User: What is the target, and where does the binder sit on it?

Expert: It is a serine acetyltransferase from Bacillota, possibly just one domain. The site is mostly helical and lies toward the N-terminus, mixing hydrophobic side chains with arginines and lysines.

User: The target sequence is: MNKYFKCDYYRMTGEKWNPVKGTLIMLLRYDIRYLYLIRRKKTKIRTLFAMRAARKYGLEILSDNVGPGLYLGHAHNINVSPLAKIGKNFNLNKGCTIGRENCGKRIGAPTLGDGVWVGSNSMVVGNIHTGNDVLIAPNAYVNSDVPEHSIVIGNPAKIIKKENATDSYITMRI

The starting 68-residue minibinder is: DAEERILNMNDEDIQAIIQRLMASMPPKARALFEAALKDPSNIAKFFAYLGLDSFDDDDDDDDFDFDD

The two are predicted to dock like this:
């Protein structure tokens, strides 16, 4: 079993991987099955089938660019650019985009630190960097750098410094 | 709910559930379930057989050594 998936499983369930429990849980939880699929060693065929699975669930996270302990909250309509670089203990909620910018000052994709929580329907786009412990509130549009220990709200985004910004939101940390 | 009950099972509960599931499964489903329990790489095959992810690859399909 892939050790990054074991971390994801722990974050999603609160329990260490167990073959029986884990197999039974994945009968019930398509989001955990999807994490299993994307954490497997890539082959040409597995990549093609993972892309088809992503289309089925509206989930486009098809690369190893996300650190261990990925948590999918309400796993629908999520897109993560393969060019992004994301640390551990990352939370994504429904409707989120971690997106590439194709023109302008910030061509490229985001680099996100550890312990980043992205609220529903938020967009994080372009060649920007966040520090660790960043809470991106729902419906935020983030196109600039975010220092560590921050809350980000709104569109246009407003950054508010806050120690332990994600403590009440990111559980079962790796 | 069902998820919470599964997560809270002890070792005796796990063995009892395995025996009940295996007894209720057709032979092919039973073989795939047993393989999935022994080696996590077989989990995708079990779920594909159940129709949960009908287009998932498995480790047997990563070889294009077909003649074509």
């Amino acid at each position: 079993m892939n050790k990054y998936f074991k971390c994801d499983y722990y974050r999603m369930t609160g329990e260490k991987w167990n073959p029986v429990k884990g197999t039974l849980i994945m009968l019930l939880r398509y989001d955990i099955r999807y994490l299993y699929l994307i954490r497997r060693k890539k082959t040409k065929i597995r990549t093609l089938f993972a892309m088809r699975a992503a289309r089925k669930y509206g989930l486009e996270i098809l690369s190893d660019n996300v650190g261990p302990g990925l948590y999918l909250g309400h796993a629908h309509n999520i897109n993560v650019s393969p060019l992004a670089k994301i640390g551990k203990n990352f939370n994504l909620n429904k409707g989120c985009t971690i997106g590439r910018e194709n023109c302008g000052k910030r061509i490229g994709a985001p680099t996100l630190g550890d312990g980043v929580w992205v609220g529903s329907n938020s967009m994080v786009v372009g060649n920007i960097h966040t520090g660790n412990d960043v809470l991106i509130a729902p419906n935020a549009y983030v196109n600039s750098d975010v220092p560590e220990h921050s809350i980000v709200i709104g569109n246009p985004a407003k950054i508010i410094k806050k120690e332990n910004a994600t403590d009440s939101y990111i559980t079962m940390r790796i | 709910d069902a998820e919470e009950r599964i997560l809270n099972m002890n070792d005796e509960d796990i063995q009892a559930i395995i025996q009940r599931l295996m007894a209720s499964m057709p032979p092919k489903a039973r073989a795939l379930f047993e393989a999935a329990l022994k080696d996590p790489s077989n989990i995708a095959k079990f779920f594909a057989y159940l129709g949960l992810d009908s287009f998932d690859d498995d480790d047997d399909d990563d070889d294009f050594d077909f003649d074509d």

How do I read the results?

Expert: All structures and binding changes here are computed predictions, not measurements. Each mutant is built on and compared with the baseline, the best design so far.

User: Does F47L/D57T make the binder stickier to the target?

Expert: No, it is predicted to be about equally sticky. In binder helix 4, leucine keeps F47's contacts with target M26 and R33 but loses L27. Loop position 57 only grazes the target either way. Neither substitution is kept.

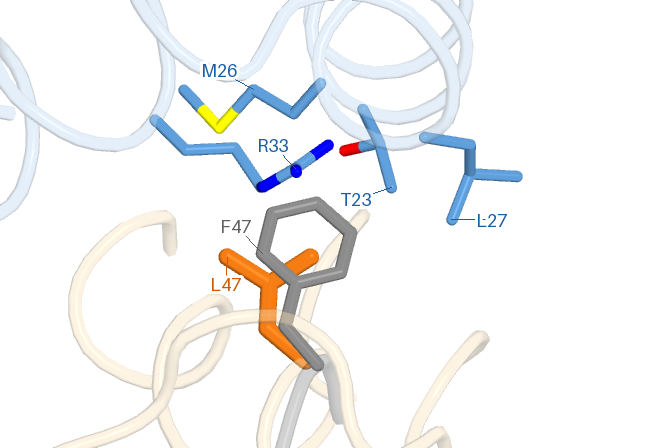
F47L beside target T23, M26, L27 and R33, with the old side chain gray, the new one orange and target residues blue. Each close-up shows one of several predicted models, with close polar atoms joined by dashes; the text counts only contacts that most of the models share.

User: Does F47L/D56S outperform the baseline?

Expert: No, predicted binding is on par, so the baseline stays. L47 now reaches only target R33, while loop position 56 trades a faint touch on target F49 for one on R52. Binder S41 gains a backbone hydrogen bond to target R40, perhaps offsetting the losses.

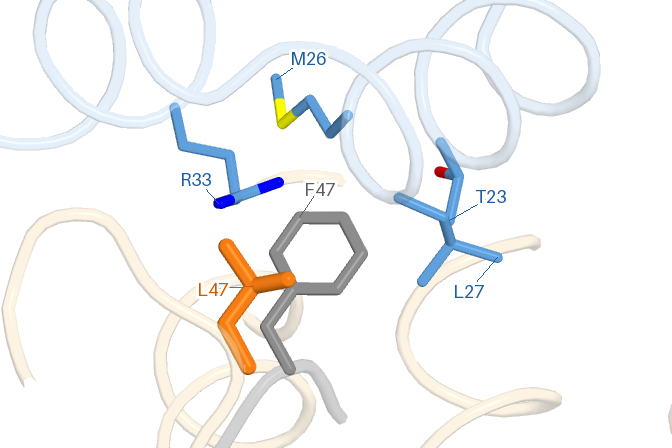
F47L with target T23, M26, L27 and R33.

User: Will the target be bound less tightly after L52F?

Expert: No, more tightly in the prediction. Binder L52, in the loop after helix 4, touches target R33 and makes a backbone hydrogen bond to K56. Phenylalanine loses that bond but spans target L27 and R33, and the binder repositions. The larger ring probably covers more nonpolar surface. L52F joins the baseline.

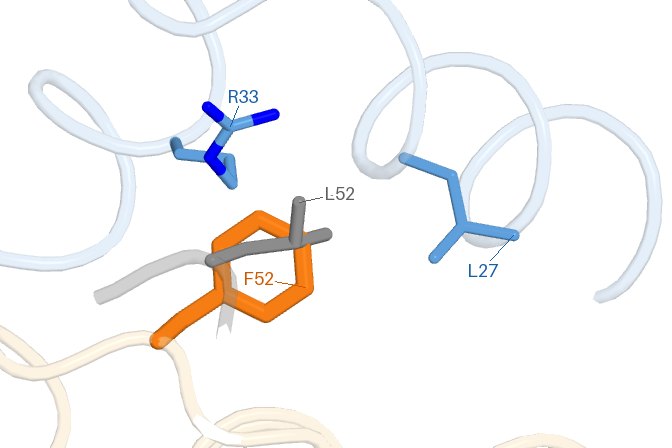
L52F with target L27 and R33.

User: Does L37Q, in binder helix 3, add stickiness?

Expert: No, it is modelled as less sticky and is dropped. Leucine rests on target V20. Glutamine also reaches P19 and hydrogen-bonds to T23 and the V20 backbone. Those bonds may not repay the cost of stripping water from a polar amide.

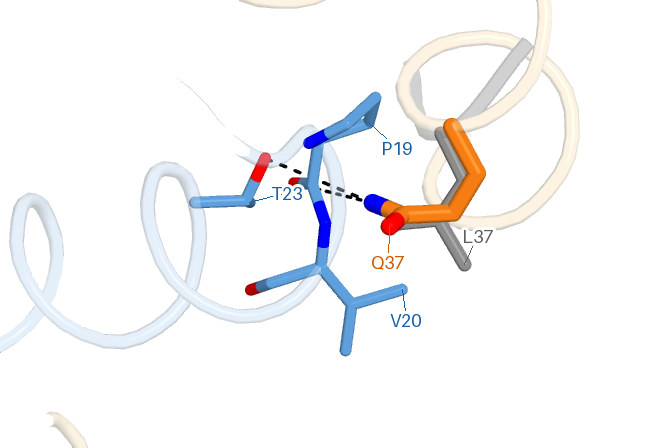
L37Q with target P19, V20 and T23.

User: Does A2I, in helix 1, beat the baseline?

Expert: No, it is predicted to underperform, so alanine stays. Both side chains merely brush target L28. Binder I6 loses its contact with L28, but other contacts appear, leaving the cause unclear.

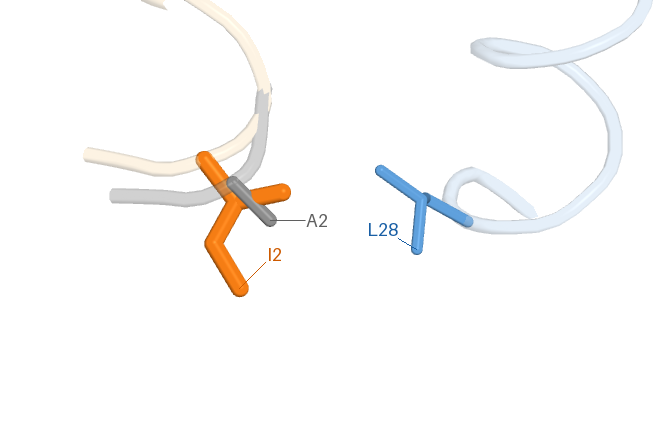
A2I with target L28.

User: Does L7Y loosen the binder's hold?

Expert: Yes, the computed hold is looser, and leucine stays. Tyrosine keeps this helix 1 position's contacts with target T13, E15 and I25 and its backbone hydrogen bond to K21, and adds a hydrogen bond to R29. The contacts don't explain the decline.

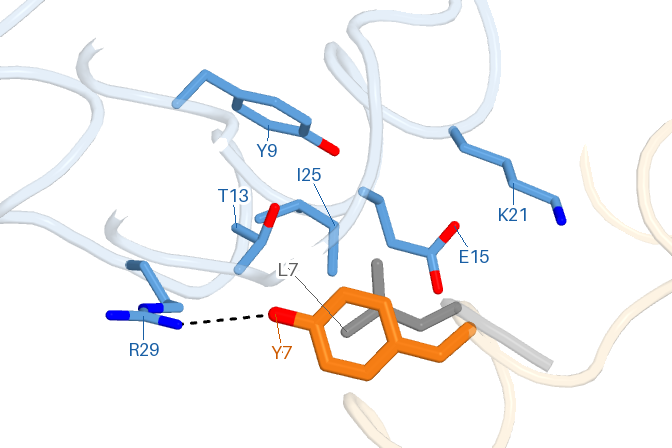
L7Y with target T13, E15, K21, I25 and R29.

User: Is I18Y/D56L stickier?

Expert: Yes, far stickier by prediction, and both enter the baseline. In binder helix 2, I18 touches target V20, whereas tyrosine has no consistent partner. Binder D56 by now forms a salt bridge with target R40 and touches I45 and F49; leucine keeps only F49. Elsewhere, binder L37 gains target P19, and binder S41 a backbone hydrogen bond to target Y36. Leucine plausibly suits an aromatic neighbor better than aspartate does, but neither substitution can be credited alone.

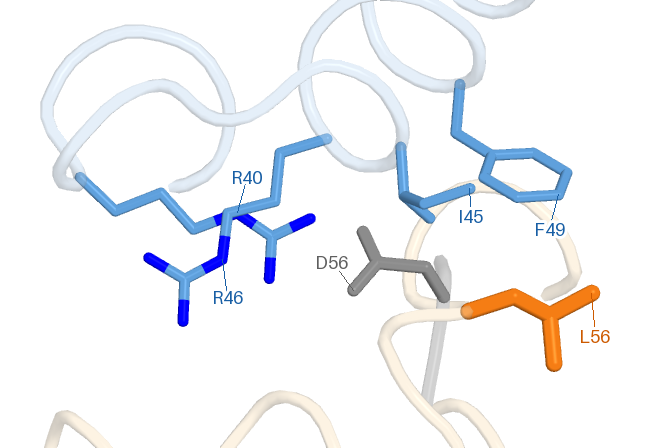
D56L with target R40, I45, R46 and F49.

User: Does I14T outperform this baseline?

Expert: No, it underperforms in the model and is set aside. Isoleucine in helix 2 lies against target V20 and K21, while threonine reaches only V20. A smaller, more polar side chain probably covers this patch less well.

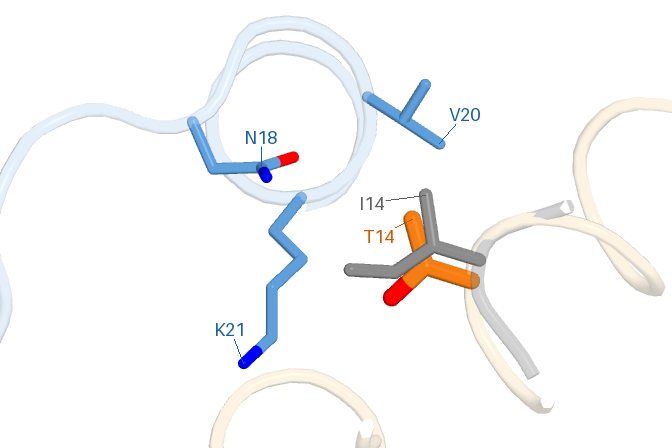
I14T with target N18, V20 and K21.

User: Will binding be weaker after D53Y/F55H?

Expert: Yes, far weaker by prediction, so both are rejected. In the baseline's loop, D53 forms a salt bridge with target R52, and F55 nestles among target M26, R33, Y36 and L37. The mutant cannot be placed reliably, so its contacts are unknown. Losing the charge, making the ring more polar, or both could be responsible.

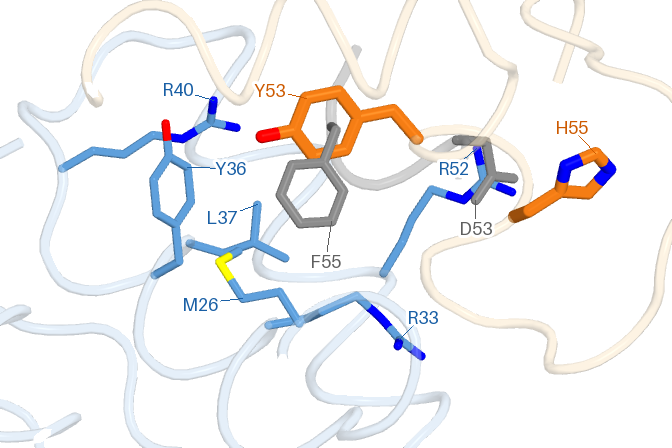
D53Y/F55H laid onto the baseline's pose, with target M26, R33, Y36, L37, R40 and R52.

User: Does P40I, in helix 4, make the binder stickier?

Expert: Yes, it is predicted to be stickier. Proline touches target W17 and makes a backbone hydrogen bond to Y36. Isoleucine keeps both and also reaches target N2, F5 and K6. Its branched hydrocarbon seems to fill space that proline's compact ring leaves open. P40I is carried forward.

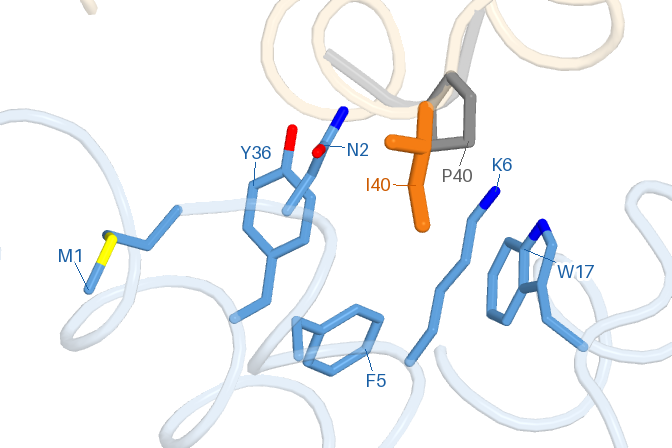
P40I with target N2, F5, K6, W17 and Y36.

User: Does S54F do better than the baseline?

Expert: No, its predicted binding is worse, and serine stays. Serine barely meets the target, whereas phenylalanine at this loop position touches target R33, Y34, L37, A53 and Y57. However, binder F55 loses target M26 and L37, and binder D57 loses its salt bridge to target R40. The new ring may displace more useful neighbors.

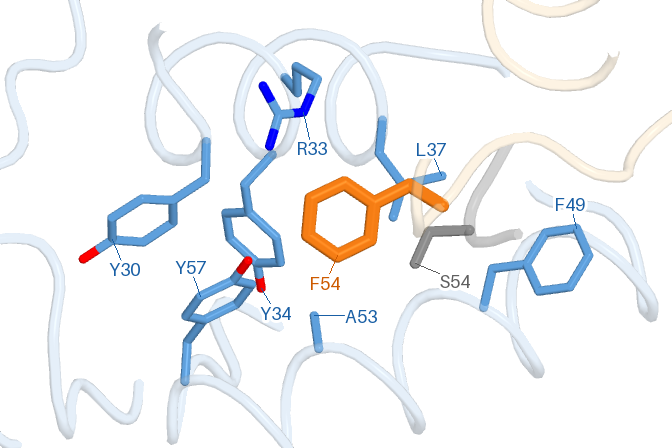
S54F with target R33, Y34, L37, A53 and Y57.

User: Is the target held less tightly after E3K/F33Y?

Expert: Yes, far less tightly in the model, so neither is kept. E3 in helix 1 forms a salt bridge with target R29; lysine puts a like charge there and loses target I25. In helix 3, tyrosine keeps F33's contact with target T23 and adds a hydrogen bond to it. The binder also shifts. Repulsion is a plausible cause, though this pair cannot isolate it.

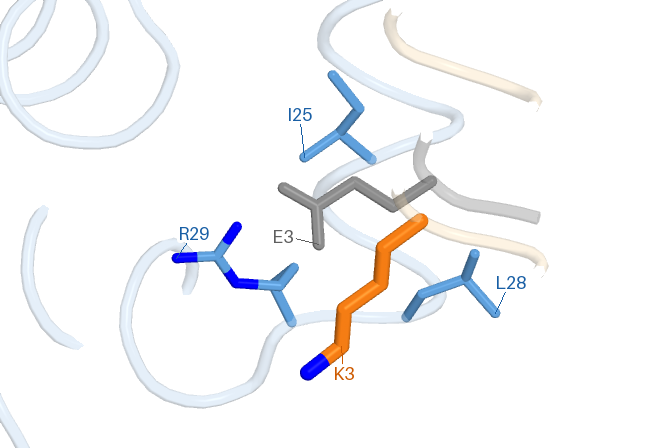
E3K with target I25, L28 and R29.

User: Does L37F make it stickier?

Expert: No, it is computed to be far less sticky and is discarded. Both side chains touch target P19 and V20, so the contacts offer no explanation. Since glutamine also fares worse, the spot may need leucine's particular shape as well as its hydrophobicity.

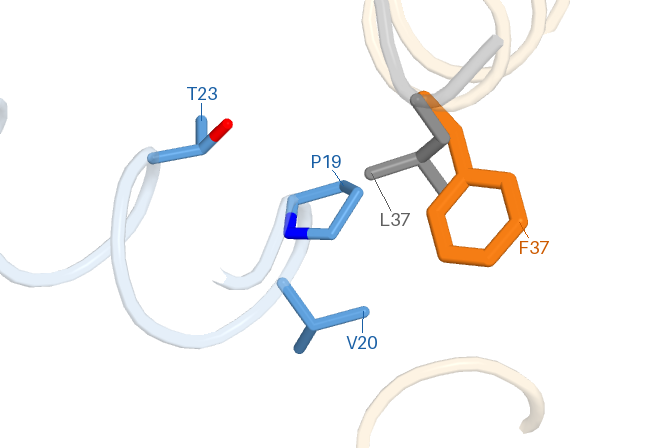
L37F with target P19, V20 and T23.

User: Does Q15R outperform the baseline?

Expert: No, predicted performance is on par, and glutamine stays. Neither residue at this helix 2 position consistently meets the target, so the added charge probably has little to act on.

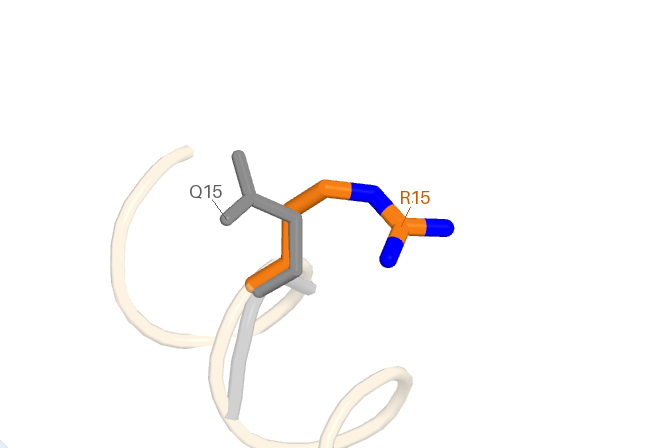
Q15R, with no target residue near enough to draw.

User: Will D63E weaken binding?

Expert: No, predicted binding is about equally tight, so aspartate stays. The substitution lengthens a side chain in the binder's acidic tail without changing its charge, and neither version has a lasting target contact.

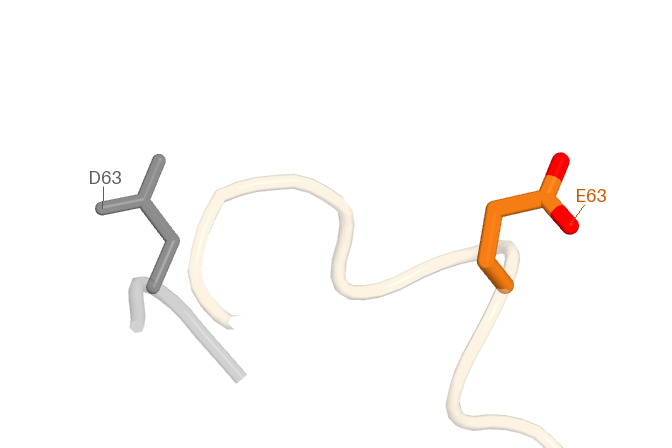
D63E, with the earlier binder laid onto the new pose and no target residue near enough to draw.

User: Is E3M stickier?

Expert: No, it is expected to be less sticky and is not kept. Methionine still touches target I25 and R29 but cannot form the salt bridge. The binder shifts, and its D53 and D57 lose salt bridges to target R52 and R40. Together with E3K/F33Y, this suggests that a negative charge matters at position 3.

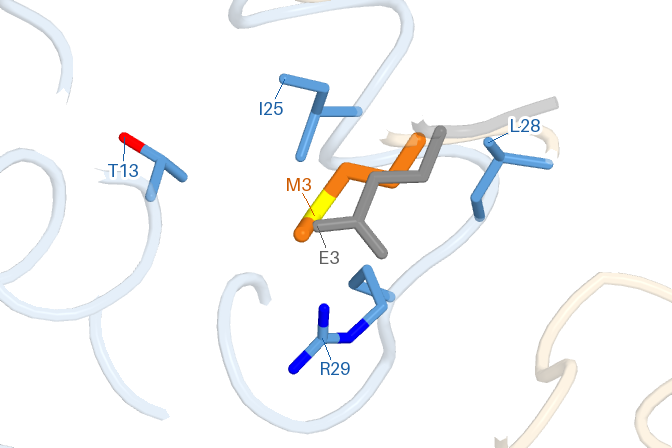
E3M with target T13, I25, L28 and R29.

User: Which design is best overall?

Expert: The one carrying I18Y/P40I/L52F/D56L. It is predicted to bind far better than the start, with a confidently modelled interface.

Its sequence is: DAEERILNMNDEDIQAIYQRLMASMPPKARALFEAALKDISNIAKFFAYLGFDSFLDDDDDDDFDFDD

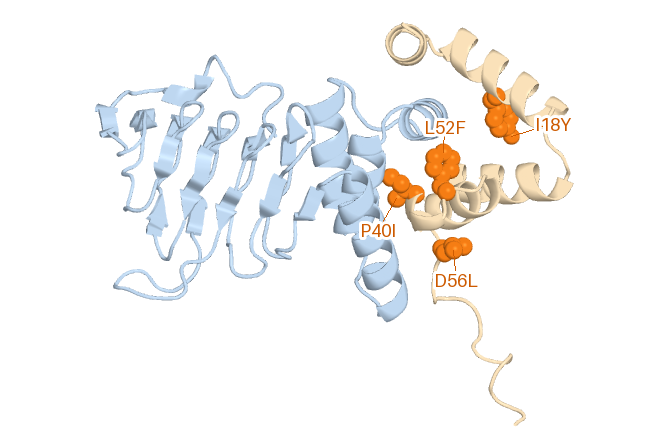
The final complex, with the target pale blue, the binder pale orange and side chains that differ from the start as orange spheres.

User: What does this target want from a binder?

Expert: The predictions favor well-fitted hydrophobic side chains, with acids facing the target's arginines. Binder I6, L7, I14 and L37 cover the target stretch from P19 to L28, and I40 reaches target F5 and W17. The aromatic rings of binder F47, F52 and F55 gather around target M26, L27 and R33, although leucine at 47 is tolerated in both pairs tried. Binder L56 meets target F49, with its benefit seen only alongside Y18. Binder E3 pairs with target R29, D53 with R52, and D57 with R40 and R46.

The predictions disfavor removing the acid at binder position 3, polar replacements at 14 or 37, extra bulk at 2, aromatic rings at 7, 37 or 54, and the D53Y/F55H pair. The substitutions at 15 and 63, away from the interface, make little difference. Extra contacts or hydrogen bonds alone do not guarantee better predicted binding, especially when neighboring residues lose theirs.